# A minibinder for a TetR C-terminal domain

The target was a TetR C-terminal Proteobacteria type domain-containing transcriptional regulator from Acidobacteriota.

Target sequence: MCDHVAGELAGYKSRLQPLMPGRRAVDKERAFFAIFSTMAGAIEIARMLPEPAMREKVLATARDLLLRSF

Starting binder: MKLEKADRIIFEIFLDAGLYALDAEDTDDEIVLKIFEKIVEKIKKYAPDNKKAQELEDLVKKLMKSKKFTKKDAQKLFGKLIDVLIDIKKNN

Structure prediction before any mutation:
């Protein structure tokens, strides 16, 4: 997700928050921020890497981390 | 503690779409569409009679036949996916 998409995702928060992991609304909101920060960071780091294999490793690492954390 | 099975499937699908499919500037159109095709397969396995999932599948197939796939098309696919996931969660 690029900087442009990040701005639009803030507008999407109300639609996406019910889909987030967690029991309570506050837990879902914390998950939303953690998940989106991690995804955005992983995507930007992957874009900086010249090799496709390393890009995939960065994205897969973020995916695995998020699945284990929530 | 852990998400229920429905919530787990929804979360996994959301991560797959967000990490692998929405970076259209660095991702080949065919790869994005194949990712959505696999996502539709997962949804249909879990919720085989979901009508919104069928609408998503129809859009994926239409775009695979198209000669042009844009960032707007990718955003439309993601929006329809969110609609499907919300529908699955409401009907669980």
């Amino acid at each position: 997700m690029c900087d442009h998409v990040a701005g639009e995702l803030a507008g999407y928060k109300s639609r996406l928050q019910p889909l987030m992991p967690g029991r309570r609304a506050v837990d879902k909101e914390r998950a939303f921020f953690a998940i989106f920060s991690t995804m955005a960071g992983a995507i930007e780091i992957a874009r900086m890497l010249p090799e496709p294999a390393m890009r995939e490793k960065v994205l897969a690492t973020a995916r695995d981390l998020l699945l284990r954390s929530f | 503690m852990k998400l229920e099975k429905a919530d787990r499937i929804i979360f996994e699908i959301f991560l797959d779409a967000g990490l692998y499919a929405l970076d259209a500037e660095d991702t080949d159109d065919e790869i994005v569409l194949k990712i959505f095709e696999k996502i539709v397969e997962k949804i249909k396995k879990y919720a085989p009679d979901n009508k919104k999932a069928q609408e998503l599948e129809d859009l994926v197939k239409k775009l695979m036949k198209s000669k042009k796939f844009t960032k707007k098309d990718a955003q439309k696919l993601f929006g329809k996916l969110i609609d499907v996931l919300i529908d699955i969660k409401k009907n669980n």

All structures and outcomes here were computed, and none has been checked by experiment.

## Helix 1 and its neighbors

In the first round, the binder bearing isoleucine 10 to methionine and phenylalanine 14 to arginine was predicted to stick far worse than the starting design. Ile10 had rested on target Leu19, and Phe14 on target Leu16 and Met20. The variant could not be placed reliably, plausibly because a charge suited that greasy surface poorly.

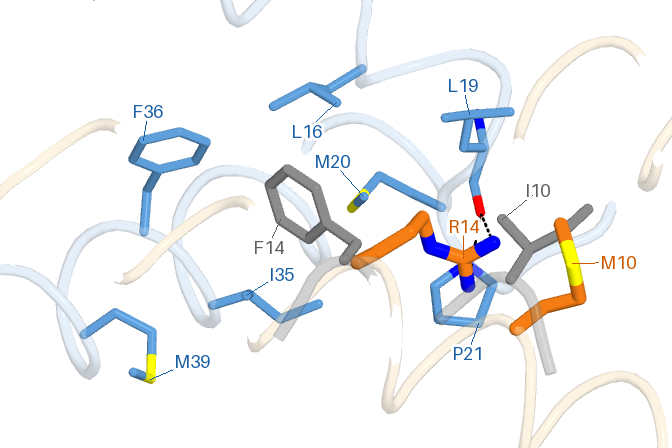
Phenylalanine 14 to arginine and isoleucine 10 to methionine near target Leu16, Leu19 and Met20, with old side chains gray, new ones orange and target residues blue. The close-ups each come from a single predicted structure, whose polar contacts are dashed; the description keeps to bonds found in a majority of the models.

Upon changing glutamate 12 to aspartate, leucine 15 to valine and glutamate 25 to proline, the complex was predicted to form less readily. Position 12 stayed peripheral. Val15 kept leucine's contacts with target Leu66 and Leu67 and added Met39 and Arg63. Pro25 settled on target Ala46, Arg47 and Arg55, while binder Asp26 switched its salt bridge from Arg47 to Arg55. These contacts did not readily explain the decline.

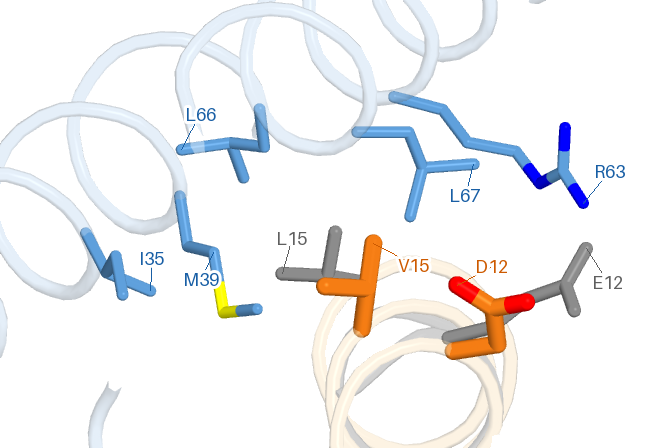
Leucine 15 to valine and glutamate 12 to aspartate near target Arg63, Leu66 and Leu67.

With glycine 18 to alanine and isoleucine 82 to methionine, predicted binding fell sharply. Gly18 had grazed target Met39 and Ile43, and Ile82, on helix 4, had lain against target Arg15 and Leu16. No dependable complex emerged; added bulk at 18 or a poorer fit at 82 could have been responsible.

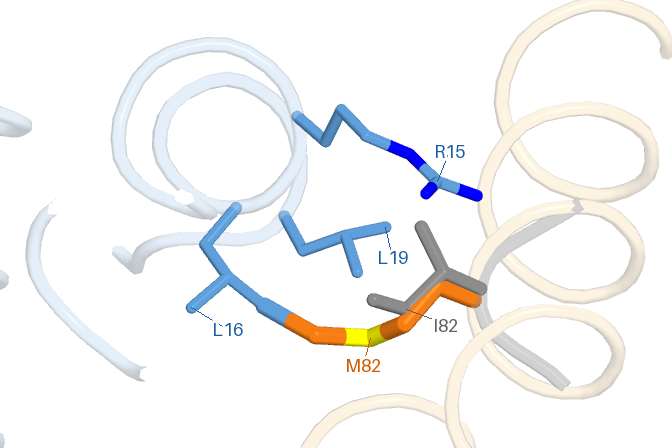
Isoleucine 82 to methionine beside target Arg15, Leu16 and Leu19.

The next round brought phenylalanine 14 to leucine and leucine 15 to valine, with little change in predicted binding. Leu14 held target Leu16 and traded Met20 for Leu19, while Val15 retained target Leu66 and Leu67. Smaller hydrophobic side chains were apparently tolerated, but the starting design remained the current lead.

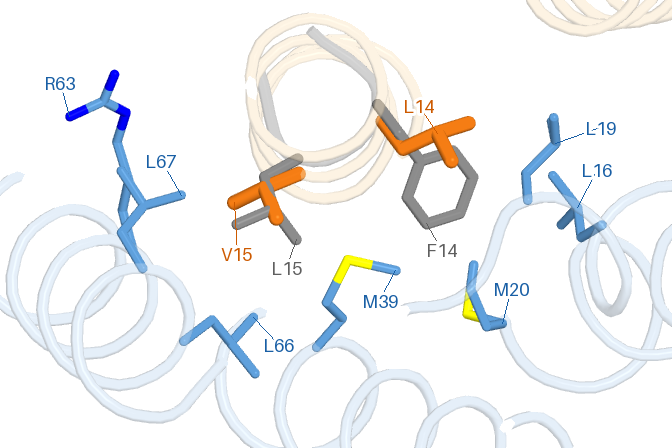
Leucine 15 to valine and phenylalanine 14 to leucine near target Leu16, Leu19, Leu66 and Leu67.

The binder carrying glutamate 12 to aspartate, phenylalanine 14 to asparagine and tyrosine 20 to histidine was expected to hold far more weakly. Its position on the target was uncertain. Phe14 had covered target Leu16 and Met20, and Tyr20 target Leu59 and Arg63, so both replacements probably gave up useful nonpolar surface.

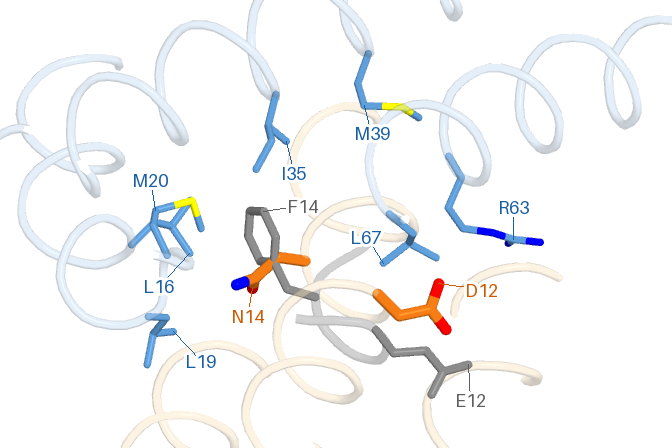
Phenylalanine 14 to asparagine and glutamate 12 to aspartate near target Leu16, Met20 and Leu67.

After phenylalanine 11 to lysine, leucine 15 to methionine and aspartate 16 to arginine, the modelled complex formed much less readily. No convincing arrangement was found. Lysine put a charge where Phe11 had met target Pro21, Ile35, Leu66, Leu67 and Phe70, and arginine replaced Asp16's salt bridge to target Arg63 with likely repulsion.

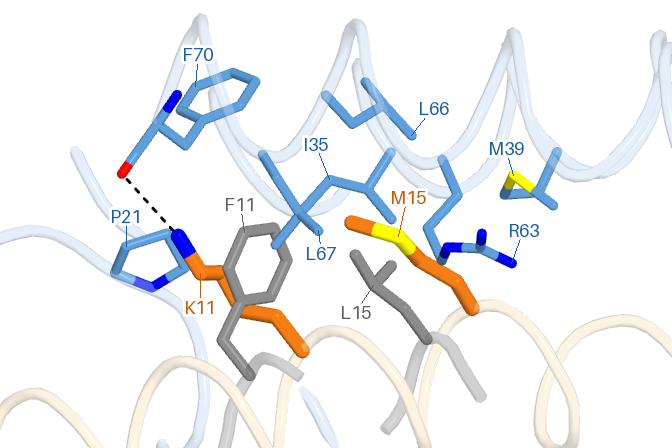
Phenylalanine 11 to lysine and leucine 15 to methionine near target Ile35, Leu66, Leu67 and Phe70.

When phenylalanine 14 to threonine and lysine 71 to valine were applied, predicted binding went up. Position 14 left target Leu16 and Met20 for Phe36. Val71, on helix 4, made no lasting contact where lysine had skimmed target His4, and binder Glu25 now reached that histidine. Threonine's methyl group may have offered packing that arginine and asparagine could not, though neither substitution was tested alone. This became the current lead.

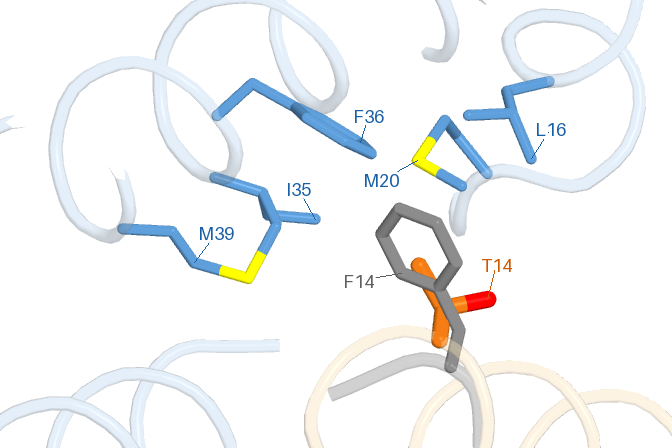
Phenylalanine 14 to threonine among target Leu16, Met20 and Phe36.

## The loops and the flanking helices

Changing glutamate 25 to aspartate and threonine 70 to serine left predicted binding about level, and the current lead stood. The shorter Asp25 lost target His4 and only brushed Met1, while position 70 stayed off the interface. The His4 contact thus seemed dispensable.

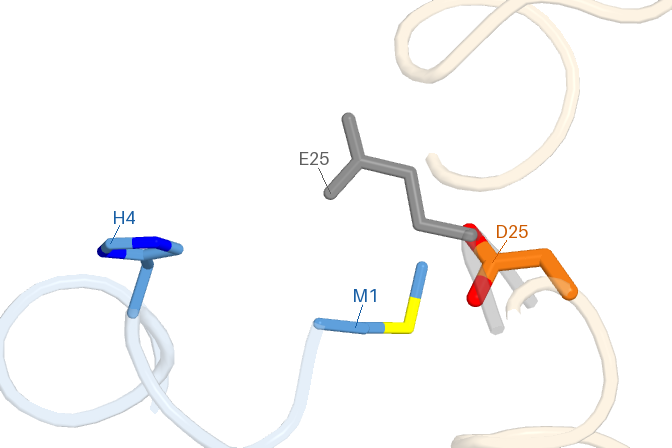
Glutamate 25 to aspartate near target Met1 and His4.

The binder with phenylalanine 11 to leucine, aspartate 23 to asparagine and isoleucine 39 to alanine was predicted to stick worse than the current lead. Leu11 kept only target Leu67 from phenylalanine's broad footprint. Asn23 reduced a salt bridge with target Arg47 to a hydrogen bond, presumably a weaker attraction. Position 39, in helix 2, had no steady target contact, so any effect there was probably on the fold.

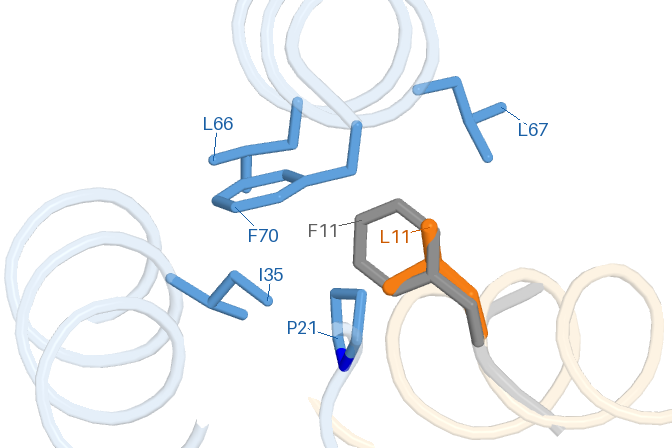
Phenylalanine 11 to leucine near target Ile35, Leu67 and Phe70.

Upon valine 71 to alanine, glycine 79 to isoleucine and isoleucine 86 to leucine, all in helix 4, the computed complex formed less readily. Position 71 stayed clear of the target and 79 still just skimmed its Arg15, while Leu86 kept target Leu19 and added Pro18. Binder Thr14 and Phe78 lost target Phe36 and Tyr12, respectively, suggesting a shift in how the helices sat.

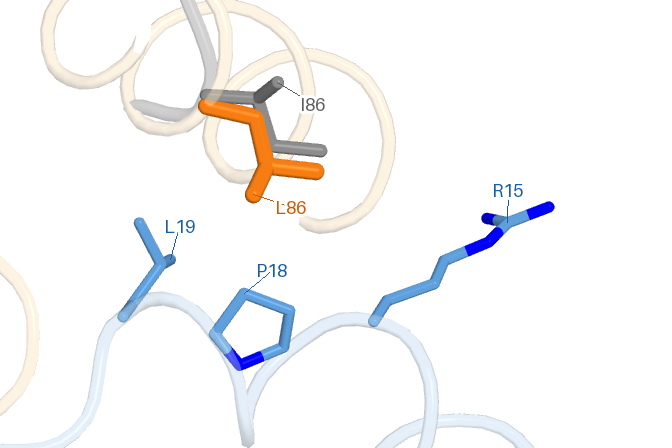
Isoleucine 86 to leucine beside target Pro18 and Leu19.

## Helices 1 and 4

With arginine 8 to valine and leucine 15 to tyrosine, predicted binding dropped steeply. The model gave no trustworthy placement. Valine could not supply Arg8's hydrogen bonds to the backbone of target Leu67 and Phe70, and tyrosine may have crowded Leu15's site against target Arg63, Leu66 and Leu67.

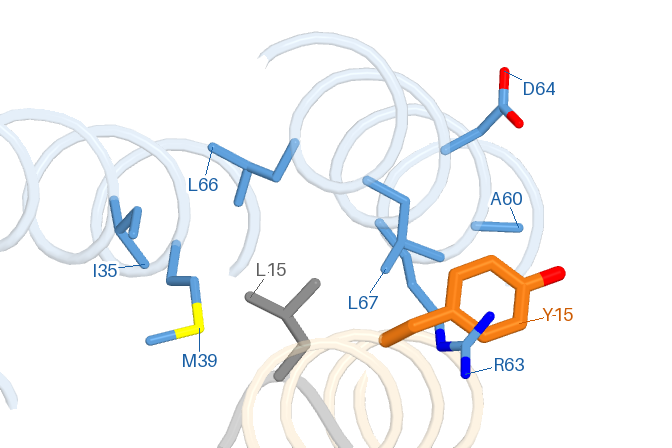
Leucine 15 to tyrosine near target Arg63, Leu66 and Leu67, with the variant laid onto the earlier design's pose.

Substituting arginine 8 to serine and phenylalanine 78 to valine brought a predicted decline. Ser8 made no steady contact, whereas Val78 still met target Tyr12. Binder Glu12 gained a salt bridge to target Arg63, evidently too little to compensate. Both replacements of Arg8 had now accompanied losses, suggesting that its reach to the target backbone mattered.

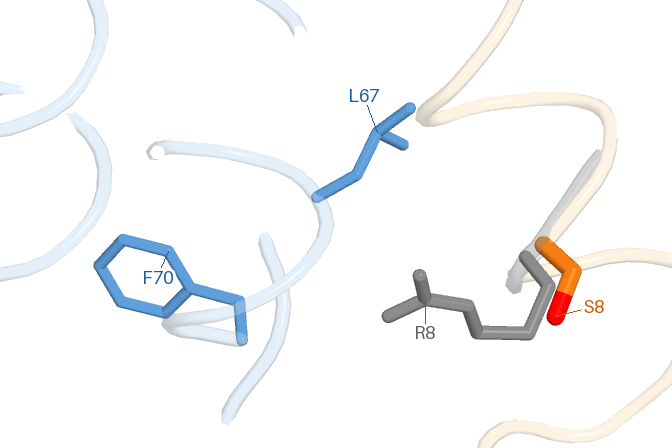
Arginine 8 to serine near target Leu67 and Phe70.

The binder bearing aspartate 26 to glutamine, phenylalanine 78 to glutamate and leucine 85 to tryptophan was predicted to stick far worse. It lacked a reliable docked structure. Asp26 had been marginal, so the likelier causes were a charge replacing Phe78 against target Tyr12, or a large ring replacing Leu85 against target Leu19.

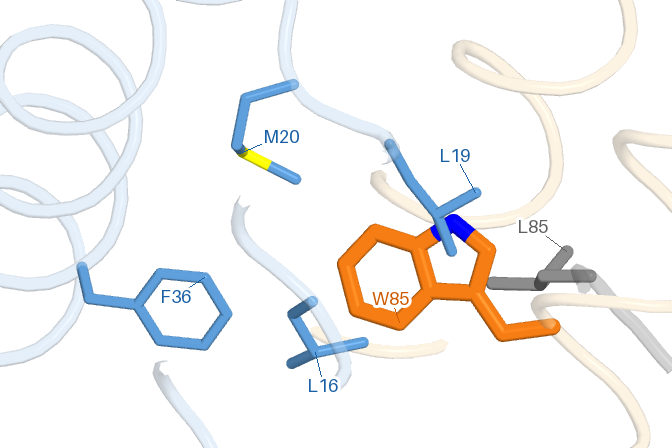
Leucine 85 to tryptophan near target Leu16, Leu19 and Met20.

After phenylalanine 11 to tryptophan, leucine 15 to asparagine and glutamine 75 to glutamate, the complex was expected to form far less readily. Again the binding position was unresolved. Extra bulk at 11 and an amide at 15 probably suited the patch around target Leu66 and Leu67 poorly, and Glu75 may have repelled target Glu8, which glutamine had grazed.

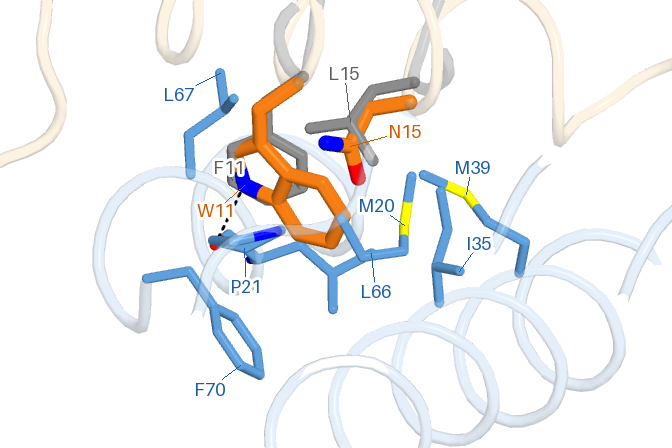
Phenylalanine 11 to tryptophan and leucine 15 to asparagine near target Leu66, Leu67 and Phe70.

## Helix 1 and the following loop

When isoleucine 10 to leucine and glutamate 25 to tyrosine were applied, modelled binding went down. Leu10 lost a faint contact with target Leu19, and Tyr25 exchanged packing on target His4 for a glancing contact with Arg47. Binder Phe11, Thr14 and Phe78 also lost target Pro21, Phe36 and Tyr12, respectively, so the cost may have been spread across the interface.

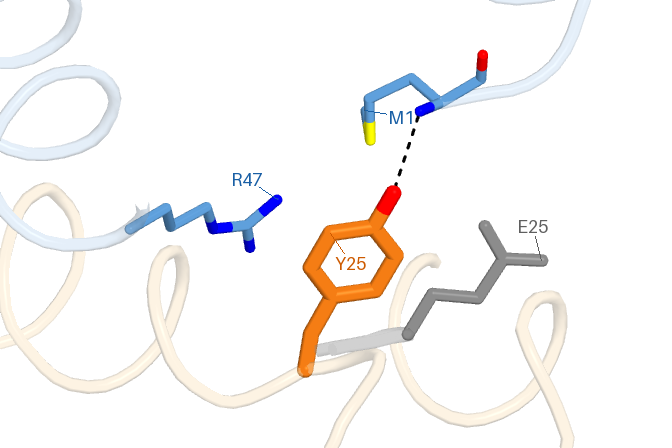
Glutamate 25 to tyrosine near target Met1 and Arg47, with the old binder laid onto the new pose.

Another round combined phenylalanine 11 to leucine, glutamate 25 to aspartate and aspartate 26 to isoleucine, and predicted binding improved. Leu11 kept just target Leu67 and Phe70. Asp25 left target His4 for a salt bridge with Arg47, and Ile26 packed against that arginine, which aspartate had hardly reached. Binder Gln75 gained a hydrogen bond to target Glu8. Leu11 and Asp25 had each appeared before without a gain, hinting that Ile26 or the combination mattered. This became the current lead.

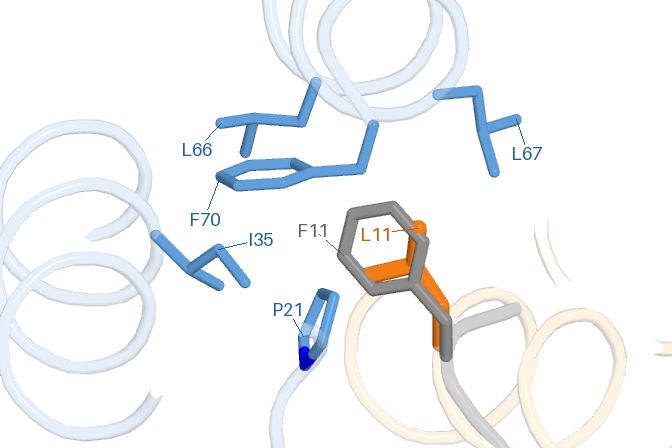
Phenylalanine 11 to leucine beside target Leu67 and Phe70.

The binder with glycine 18 to serine, leucine 19 to tyrosine and lysine 42 to leucine was predicted to hold far worse than the current lead. Ser18 pressed on target Met39, and position 19 moved from target Met39 and Arg63 to Ile43 and Leu59. Binder Leu15 lost Met39 and Tyr20 lost Leu59. Leu42 removed a positive charge near target Arg63, but crowding along helix 1 apparently outweighed any relief.

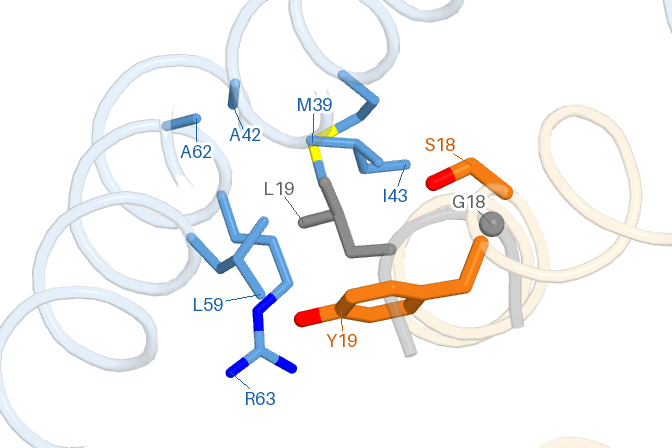
Leucine 19 to tyrosine and glycine 18 to serine near target Met39, Ile43, Leu59 and Arg63.

## The interface as a whole

The best design, predicted to bind far better than the start, carried phenylalanine 11 to leucine, phenylalanine 14 to threonine, glutamate 25 to aspartate, aspartate 26 to isoleucine and lysine 71 to valine.

Final binder: MKLEKADRIILEITLDAGLYALDADITDDEIVLKIFEKIVEKIKKYAPDNKKAQELEDLVKKLMKSKKFTVKDAQKLFGKLIDVLIDIKKNN

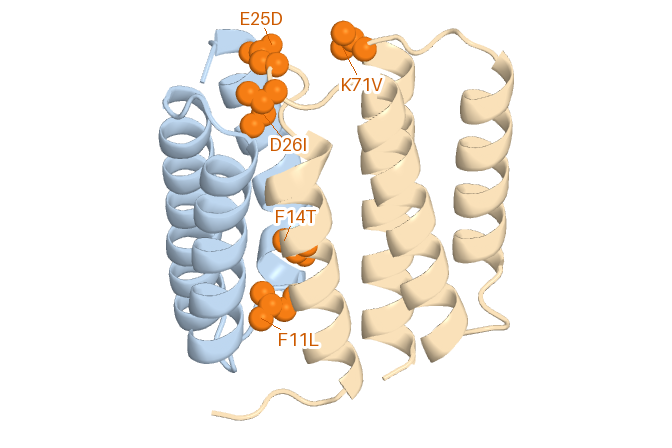
The whole final complex, with the target pale blue, the binder pale orange and side chains that differ from the start as orange spheres.

The predictions favored modestly sized, largely nonpolar side chains along binder helix 1: Leu11 against target Leu67 and Phe70, Thr14 against Phe36, and Leu15 and Leu19 against Met39 and Arg63. Binder Tyr20 covered target Leu59, and Gly18 seemed best left small. On helix 4, Ile82, Leu85 and Ile86 supplied aliphatic packing around target Leu16 and Leu19.

Around this core, the predictions favored acids facing the target's arginines: Asp16 at Arg63, Asp83 at Arg15, and Asp23 and Asp25 at Arg47, with Ile26 alongside. Binder Arg8 appeared worth keeping for its hydrogen bond to the target backbone.

They disfavored charges or amides in the hydrophobic patches, larger rings at binder positions 11, 15, 19 and 85, and a positive charge at 16. Since substitutions always came in groups, these single-position preferences remained inferences.